The starting design is a 93-residue minibinder that lays a five-stranded sheet across the helices of a pentatricopeptide repeat-containing protein from flowering plants (Mesangiospermae).

Target sequence: MPSADHYGIMVYLLGRAGRLDKAHGLIKSMPMRPNVGVWGALLLTCQLHSNVELGEIAAQHCIEMEPDSSGYCSLLANIYASAERWDDAKRLRKMMEETKLTKTPGCSWMEST

Starting binder: SNMFKKVIDKLANLEGYNMEVLEELEDTLGIFNKKKGEDIYVLIYLKKLNDKDTLVLIAVIIDIDGKFDIRYKETIVKSADEVVKIVYDLINQ

Computed backbone of the complex, before any changes:
């Protein structure tokens, strides 16, 4: 049986090839809990293909698993910018600056909006 | 890699398989095959152990209307023919 790390490689390959809905479906079919590397693979490939909807989903999972990491919010902001979602990118970057000065959870603005 | 070039050439010549290379990296090959209403994805990851032996991970992902069947083998191979045989056997389990 493939490990969670092997699933991460599979998700990355599908997502890199632009099969992002298939990559997301594969994650949902996993027989064990996805680790942050699996969701990270989806997030990275969403940035490559400017997929906002799936990028938001992947980023939320990554941030919940590693709330002290600033890299996932940066990736999501890049996804917004690449999709010309400038207001969303600006709002997220503003929250990131404010969070750097406080110990609030990462992208909590996504849950409130 | 030379291994992946040989694997791609051999798979392209199999009747009934419409192979599309999704990604080719130094150590990773991703292939898509559509066969009678099934989406088949083949992941081949390799790590060269020495001049003769290569550790290979082969995963075949069969998508049947959103239900995934994952078939997997990790083994040592000496040739592209062995990789192709494993891919074929995994697809046709």
């Amino acid at each position: 049986m493939p490990s969670a790390d092997h699933y991460g490689i599979m998700v990355y390959l599908l997502g890199r090839a632009g099969r992002l809905d298939k990559a997301h479906g594969l994650i949902k079919s996993m027989p064990m809990r996805p680790n942050v590397g699996v969701w990270g693979a989806l997030l990275l490939t969403c940035q490559l293909h400017s997929n906002v909807e799936l990028g938001e989903i992947a980023a939320q999972h990554c941030i919940e698993m590693e709330p002290d990491s600033s890299g996932y919010c940066s990736l999501l902001a890049n996804i917004y910018a690449s999709a010309e979602r400038w207001d969303d990118a600006k709002r997220l970057r503003k929250m990131m600056e404010e969070t750097k000065l406080t110990k609030t959870p990462g992208c909590s603005w996504m849950e409130s909006t | 890699s030379n291994m992946f070039k040989k694997v791609i050439d051999k798979l392209a010549n199999l009747e009934g398989y419409n192979m599309e290379v999704l990604e080719e990296l130094e150590d990773t090959l991703g292939i898509f095959n559509k066969k009678k209403g099934e989406d088949i994805y083949v992941l081949i990851y390799l790590k060269k152990l020495n001049d003769k032996d290569t550790l290979v991970l082969i995963a075949v992902i069969i998508d049947i209307d959103g239900k995934f069947d994952i078939r997997y083998k990790e083994t040592i191979v000496k040739s592209a023919d062995e990789v192709v045989k494993i891919v074929y056997d995994l697809i046709n389990q």

At the center, binder Leu43, Ala59, Ile61 and Ile70 gather around target Met10. Binder Tyr41, Phe68 and Tyr72 add aromatic contacts, while salt bridges join binder Glu23 to target Arg16, and binder Asp39 and Asp63 to target Lys22. Every structure and every effect on binding described here is computed, not measured.

Q: What do p.Glu23Asp and p.Phe68Tyr do together?

A: The pair outperforms the start in silico and becomes the working design. On strand 1, Asp23 keeps the salt bridge to target Arg16. On strand 5, Tyr68 still covers target Gly25 and Leu26, now also reaching Ser29 and hydrogen-bonding to the Lys22 backbone. Nearby, the binder's Leu22 gains a backbone hydrogen bond to target Arg16. Neither substitution can be credited alone.

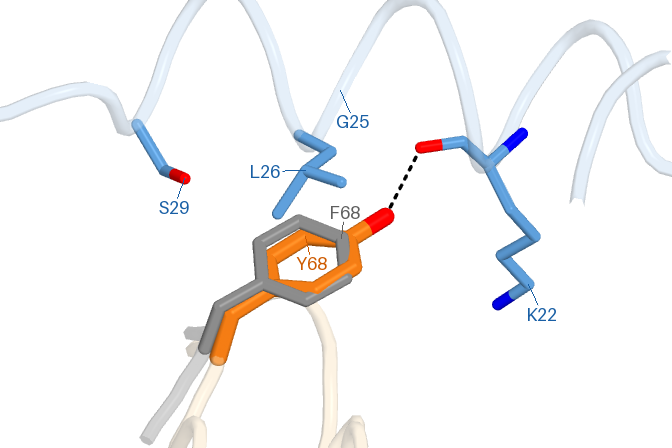
The p.Phe68Tyr site, with the old side chain gray, the new one orange, and target Lys22, Gly25, Leu26 and Ser29 blue. Dashes in these pictures mark polar contacts in a single prediction; the text follows the consensus of the predictions, so the two can differ.

Q: How does p.Leu43Val fare on strand 3?

A: It scores far below the working design and is dropped. Leu43 nestles against target Met10, Leu13 and Leu14; with valine, the binder cannot be placed reliably. A shorter, beta-branched side chain probably fits this hydrophobic patch poorly.

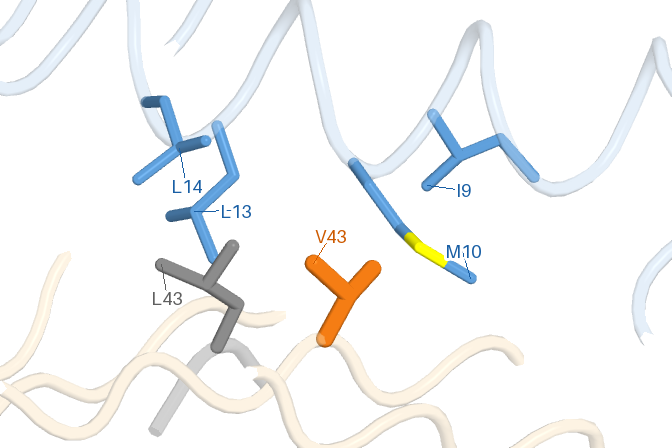
Binder p.Leu43Val beside target Ile9, Met10, Leu13 and Leu14.

Q: What follows from p.Phe32Met with p.Glu74Asp?

A: This step underperforms in silico and is not kept. On strand 2, Phe32 rests on target Ala17 and Arg19, whereas methionine only grazes Arg19. On strand 5, the shorter Asp74 loses the hydrogen bond to target His6. Binder Glu20 also loses a salt bridge to target Arg19, so several losses may add up.

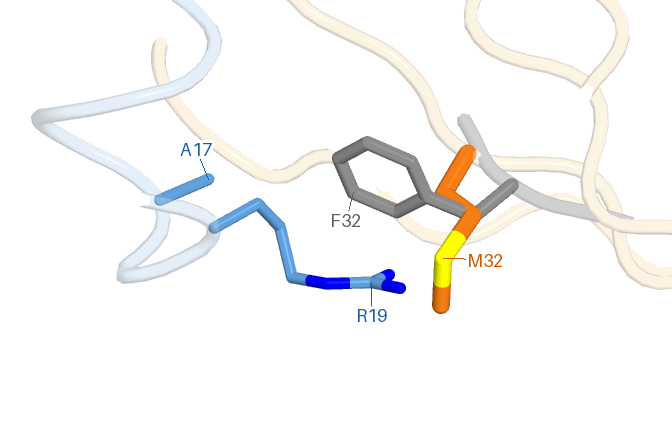
Binder p.Phe32Met with target Ala17 and Arg19.

Q: What about p.Asp23Glu and p.Tyr68Val?

A: The variant scores far below the working design and is discarded. It has no dependable modelled pose. Since Glu23 already bridges to target Arg16 in the starting design, suspicion falls on valine, which may be too small to replace the ring lying across target Gly25, Leu26 and Ser29.

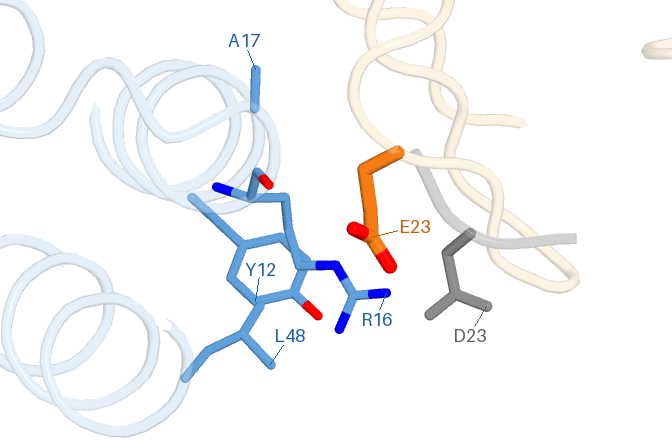
Binder p.Asp23Glu, overlaid on the earlier pose, with target Tyr12, Arg16, Ala17 and Leu48.

Q: What does p.Leu25Glu do on strand 1?

A: It scores above the working design and is carried forward. Neither side chain touches the target consistently, and binder Ile61 loses contact with target Leu14. The contacts do not explain the gain.

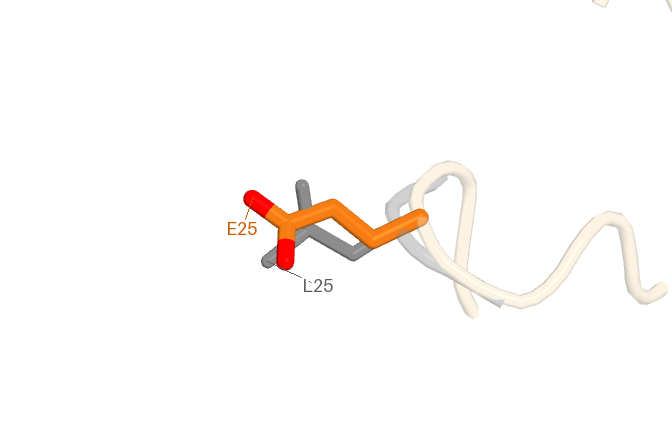
Binder p.Leu25Glu, with no target residue near enough to draw.

Q: How do p.Leu46Arg and p.Tyr72Trp fare?

A: They outperform the working design in silico, and both stay. Binder position 46, on strand 3, makes no lasting target contact either way. On strand 5, Trp72 gives up tyrosine's hydrogen bond to the target Met1 backbone but spreads beyond Met1 and Pro2 to His6 and Met10. The broader ring may bury more surface, although this step does not isolate it.

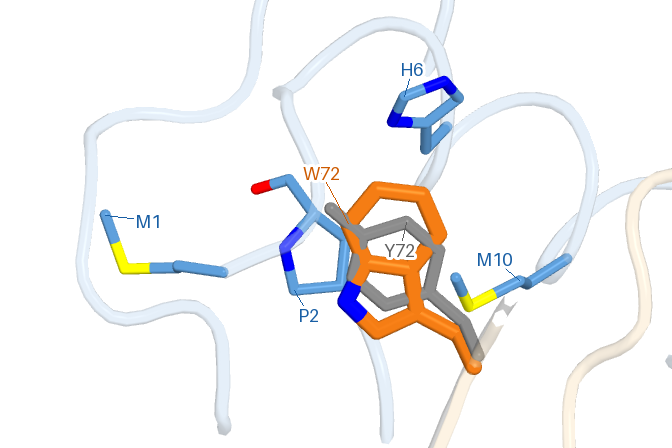
Binder p.Tyr72Trp with target Met1, Pro2, His6 and Met10.

Q: What is the effect of p.Leu22Tyr on strand 1?

A: It underperforms heavily in silico, so leucine remains. Leu22 touches target Ala17 and Arg19, while tyrosine retains only Ala17. Binder Glu25 gains contact with target Arg16, but the bulky, rigid ring may be awkward at this edge.

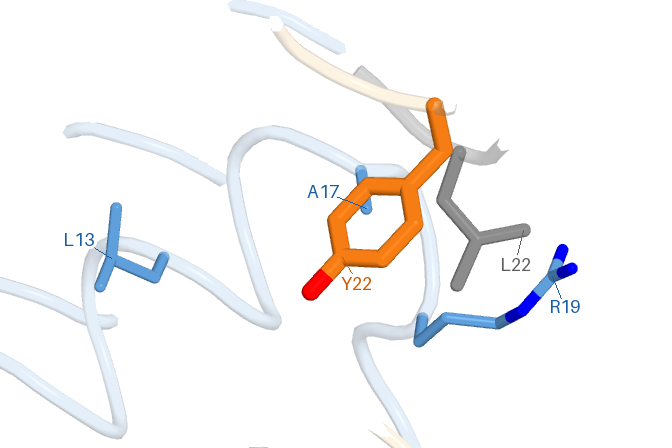
Binder p.Leu22Tyr near target Leu13, Ala17 and Arg19.

Q: What happens with p.Glu26Asn, p.Phe32Arg, p.Asp39Ser and p.Ile70Glu?

A: The set scores far below the working design and is rejected. The binder sits differently, with loop residue Asn26 hydrogen-bonding to target Lys22. Ser39 lacks the old salt bridge to that lysine, Arg32 makes no stable contact, and Glu70 abandons isoleucine's packing against target Tyr7, Met10 and Leu26. The cost of burying a charge there is one plausible cause among several.

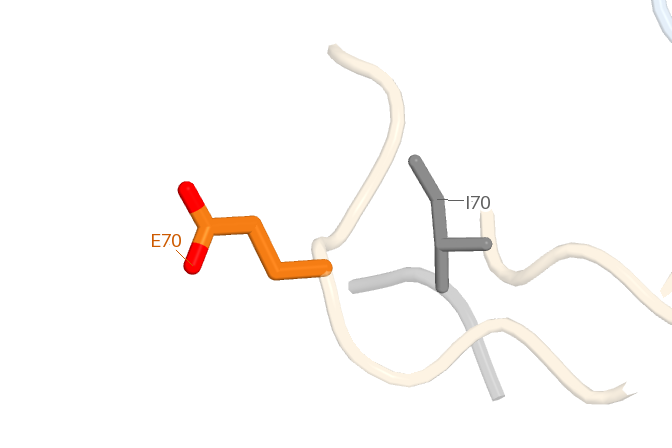
Binder p.Ile70Glu, with the old binder overlaid on the new pose and no target residue near enough to draw.

Q: How about p.Thr28Asn, p.Gly30Thr, p.Tyr45Asn and p.Ile70Val?

A: Together they score above the working design, and all four are adopted. On strand 2, Asn28 sits more closely against target Leu13, and Thr30 reaches target Ala17 where glycine offers no side chain. The smaller Asn45 keeps target Ile9 but releases Leu13, and Val70 keeps only target Met10. Binder Glu25 also settles against target Arg16. Fuller packing along strand 2 may outweigh the losses, but individual shares are unknown.

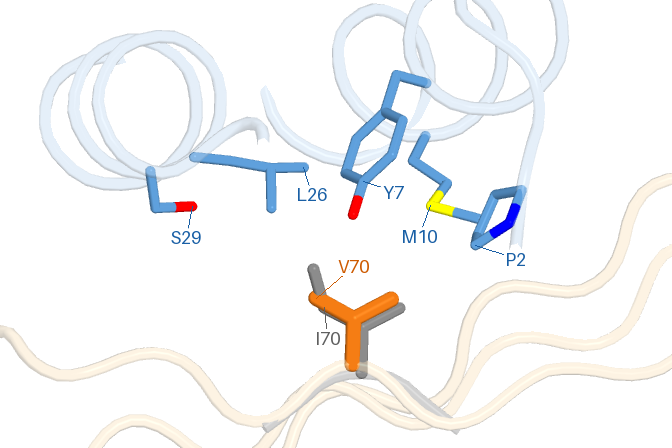
Binder p.Ile70Val with target Pro2, Tyr7, Met10, Leu26 and Ser29.

Q: What comes of p.Glu25Asp with p.Tyr41Lys?

A: The pair underperforms by a wide margin in silico and is dropped. Asp25 lacks the salt bridge that Glu25 now makes to target Arg16. On strand 3, Tyr41 lies against target Leu14, Arg19 and Lys22 and hydrogen-bonds to Arg19; lysine instead meets target His6 in a changed pose. A positive charge is plausibly unwelcome beside those basic residues, though either substitution could contribute.

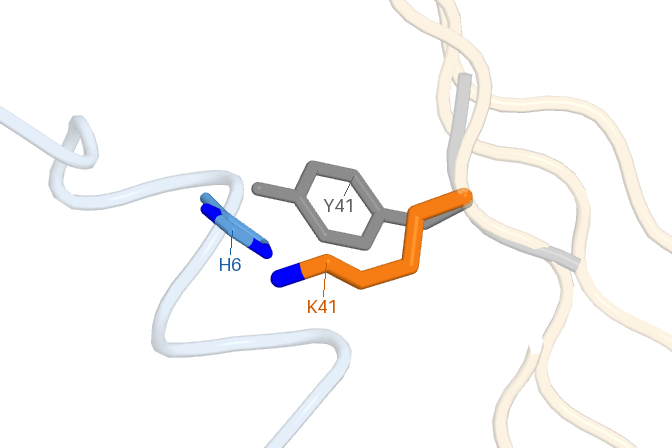
Binder p.Tyr41Lys and target His6, with the old binder overlaid on the new pose.

Q: How do p.Glu25Ala and p.Ile61Met compare?

A: They score about level with the working design, which stands. Ala25 forfeits the salt bridge to target Arg16. On strand 4, Met61 trades target Met10 for Leu14 while keeping Leu26, and binder Thr30 gains a hydrogen bond to the target Leu13 backbone. These changes may be minor, or may cancel.

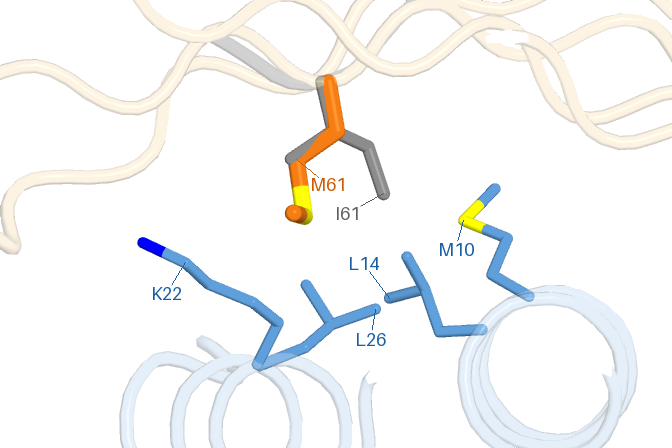
Binder p.Ile61Met among target Met10, Leu14, Lys22 and Leu26.

Q: What does p.Glu74Asn do?

A: It makes little difference in silico, and glutamate stays. Glu74 touches and hydrogen-bonds to target His6, which asparagine merely brushes. That bond appears dispensable here.

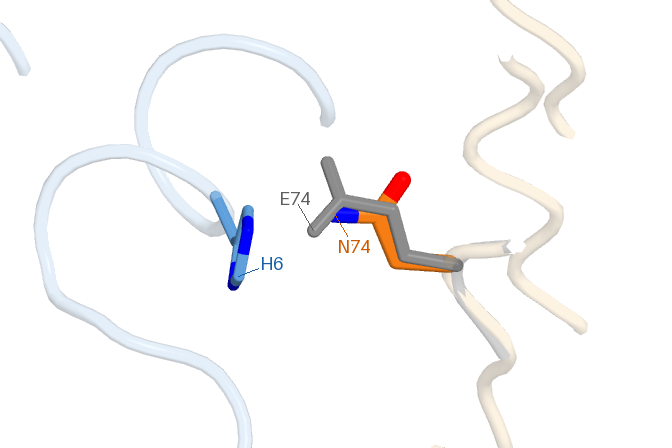
Binder p.Glu74Asn beside target His6.

Q: What results from p.Phe32Leu and p.Asp63Val?

A: The variant roughly ties the working design in silico and is not adopted. Leu32, like phenylalanine, only skims target Arg19. On strand 4, Val63 replaces a salt bridge to target Lys22 with packing, and binder Asp39 loses its bridge too. Nonpolar contact with lysine's long carbon chain may compensate.

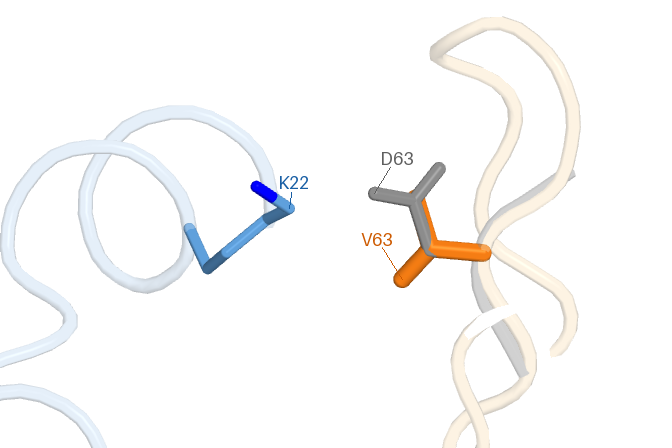
Binder p.Asp63Val beside target Lys22.

Q: What about p.Asp23Glu with p.Tyr68Phe?

A: This step scores on a par with the working design, which is retained. Glu23 keeps the salt bridge to target Arg16 but leaves Ala17, and Phe68 preserves the ring's packing without the hydrogen bond. The first step is thus undone at no evident cost, suggesting that its benefit depends on the surrounding sequence.

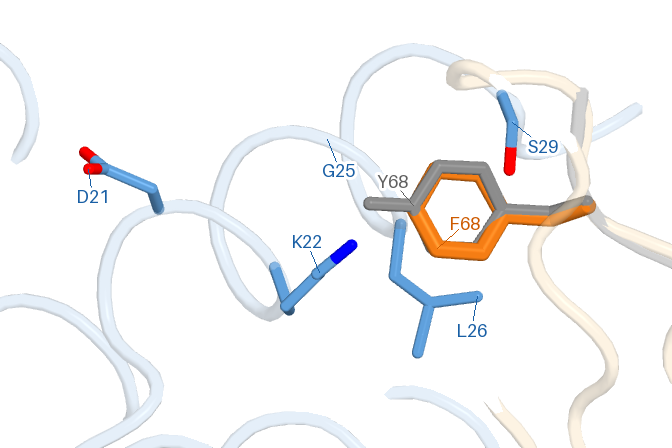
Binder p.Tyr68Phe with target Asp21, Lys22, Gly25, Leu26 and Ser29.

Q: How do p.Leu43Ile and p.Tyr68Lys fare?

A: They score far below the working design, and neither is kept. Ile43 touches the same target residues as leucine, but binder Ile61 shifts from target Met10 and Leu26 to Leu14. Lys68 loses target Ser29 and the bond to the Lys22 backbone. Beta-branching in the center, a charge in place of the ring, or both may be responsible.

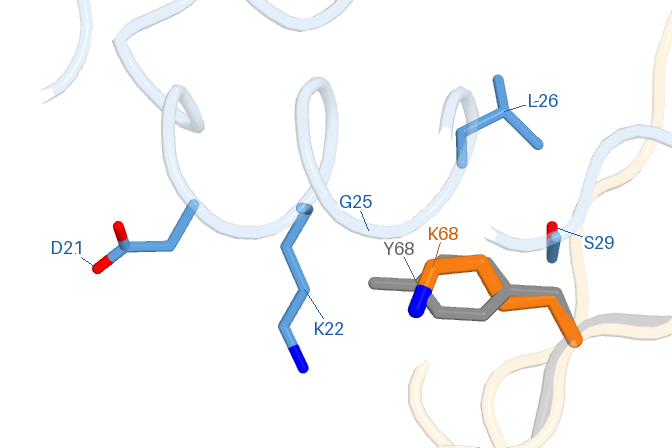
Binder p.Tyr68Lys with target Asp21, Lys22, Gly25, Leu26 and Ser29.

Q: What is the effect of p.Asn28Met?

A: The computed result is essentially unchanged, so asparagine remains. Methionine extends beyond target Leu13 to Tyr12 and Arg16. Touching more residues need not improve predicted binding, perhaps because ordering a flexible side chain has its own cost.

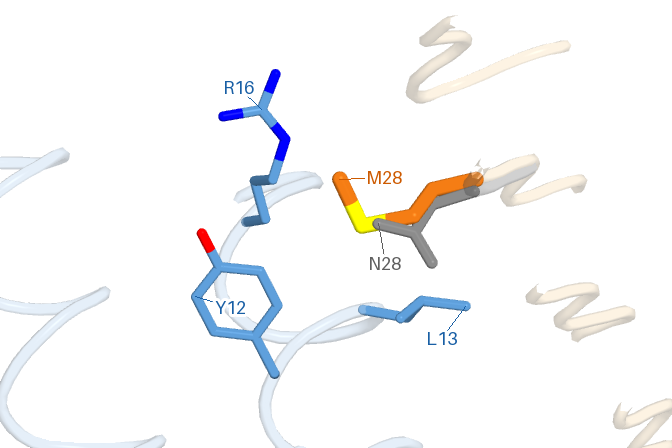
Binder p.Asn28Met near target Tyr12, Leu13 and Arg16.

Q: What does p.Tyr68Phe do alone?

A: It scores about the same as the working design, which keeps tyrosine. Phenylalanine still spans target Gly25, Leu26 and Ser29 but cannot hydrogen-bond to the Lys22 backbone. The ring therefore seems to matter more than its hydroxyl.

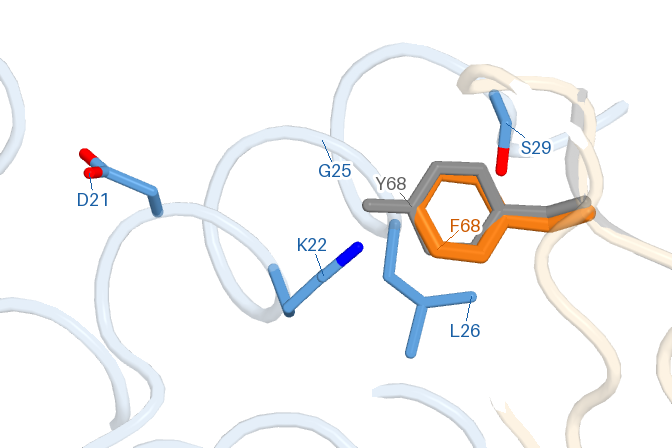
Binder p.Tyr68Phe beside target Asp21, Lys22, Gly25, Leu26 and Ser29.

The best design overall scores far above the start in silico. It carries p.Glu23Asp, p.Leu25Glu, p.Thr28Asn, p.Gly30Thr, p.Tyr45Asn, p.Leu46Arg, p.Phe68Tyr, p.Ile70Val and p.Tyr72Trp.

Final binder: SNMFKKVIDKLANLEGYNMEVLDEEEDNLTIFNKKKGEDIYVLINRKKLNDKDTLVLIAVIIDIDGKYDVRWKETIVKSADEVVKIVYDLINQ

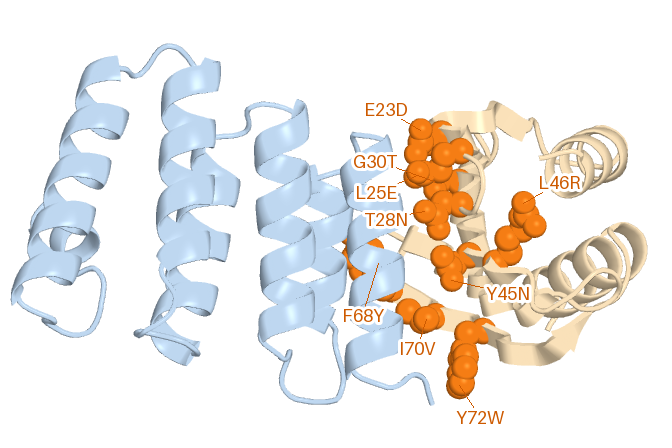
The final complex, target pale blue and binder pale orange, with side chains that differ from the start as orange spheres.

For this target, the predictions favor a hydrophobic sheet face over target Met10, Leu13, Leu14 and Leu26, with leucine at binder position 43 and nonpolar side chains at 59, 61 and 70. Around it they favor aromatic rings on the binder: tyrosine at 41, tyrosine or phenylalanine at 68, and probably tryptophan at 72. Acidic binder residues at 23, 25, 39 and 63 complement target Arg16 and Lys22, although several of these salt bridges appear replaceable, as do the hydrogen bonds from binder positions 68 and 74.

The clearest things to avoid in the binder are valine at 43 and tyrosine in place of Leu22. Combined substitutions also argue, less directly, against isoleucine at 43, lysine at 41, valine or lysine at 68, and glutamate at 70.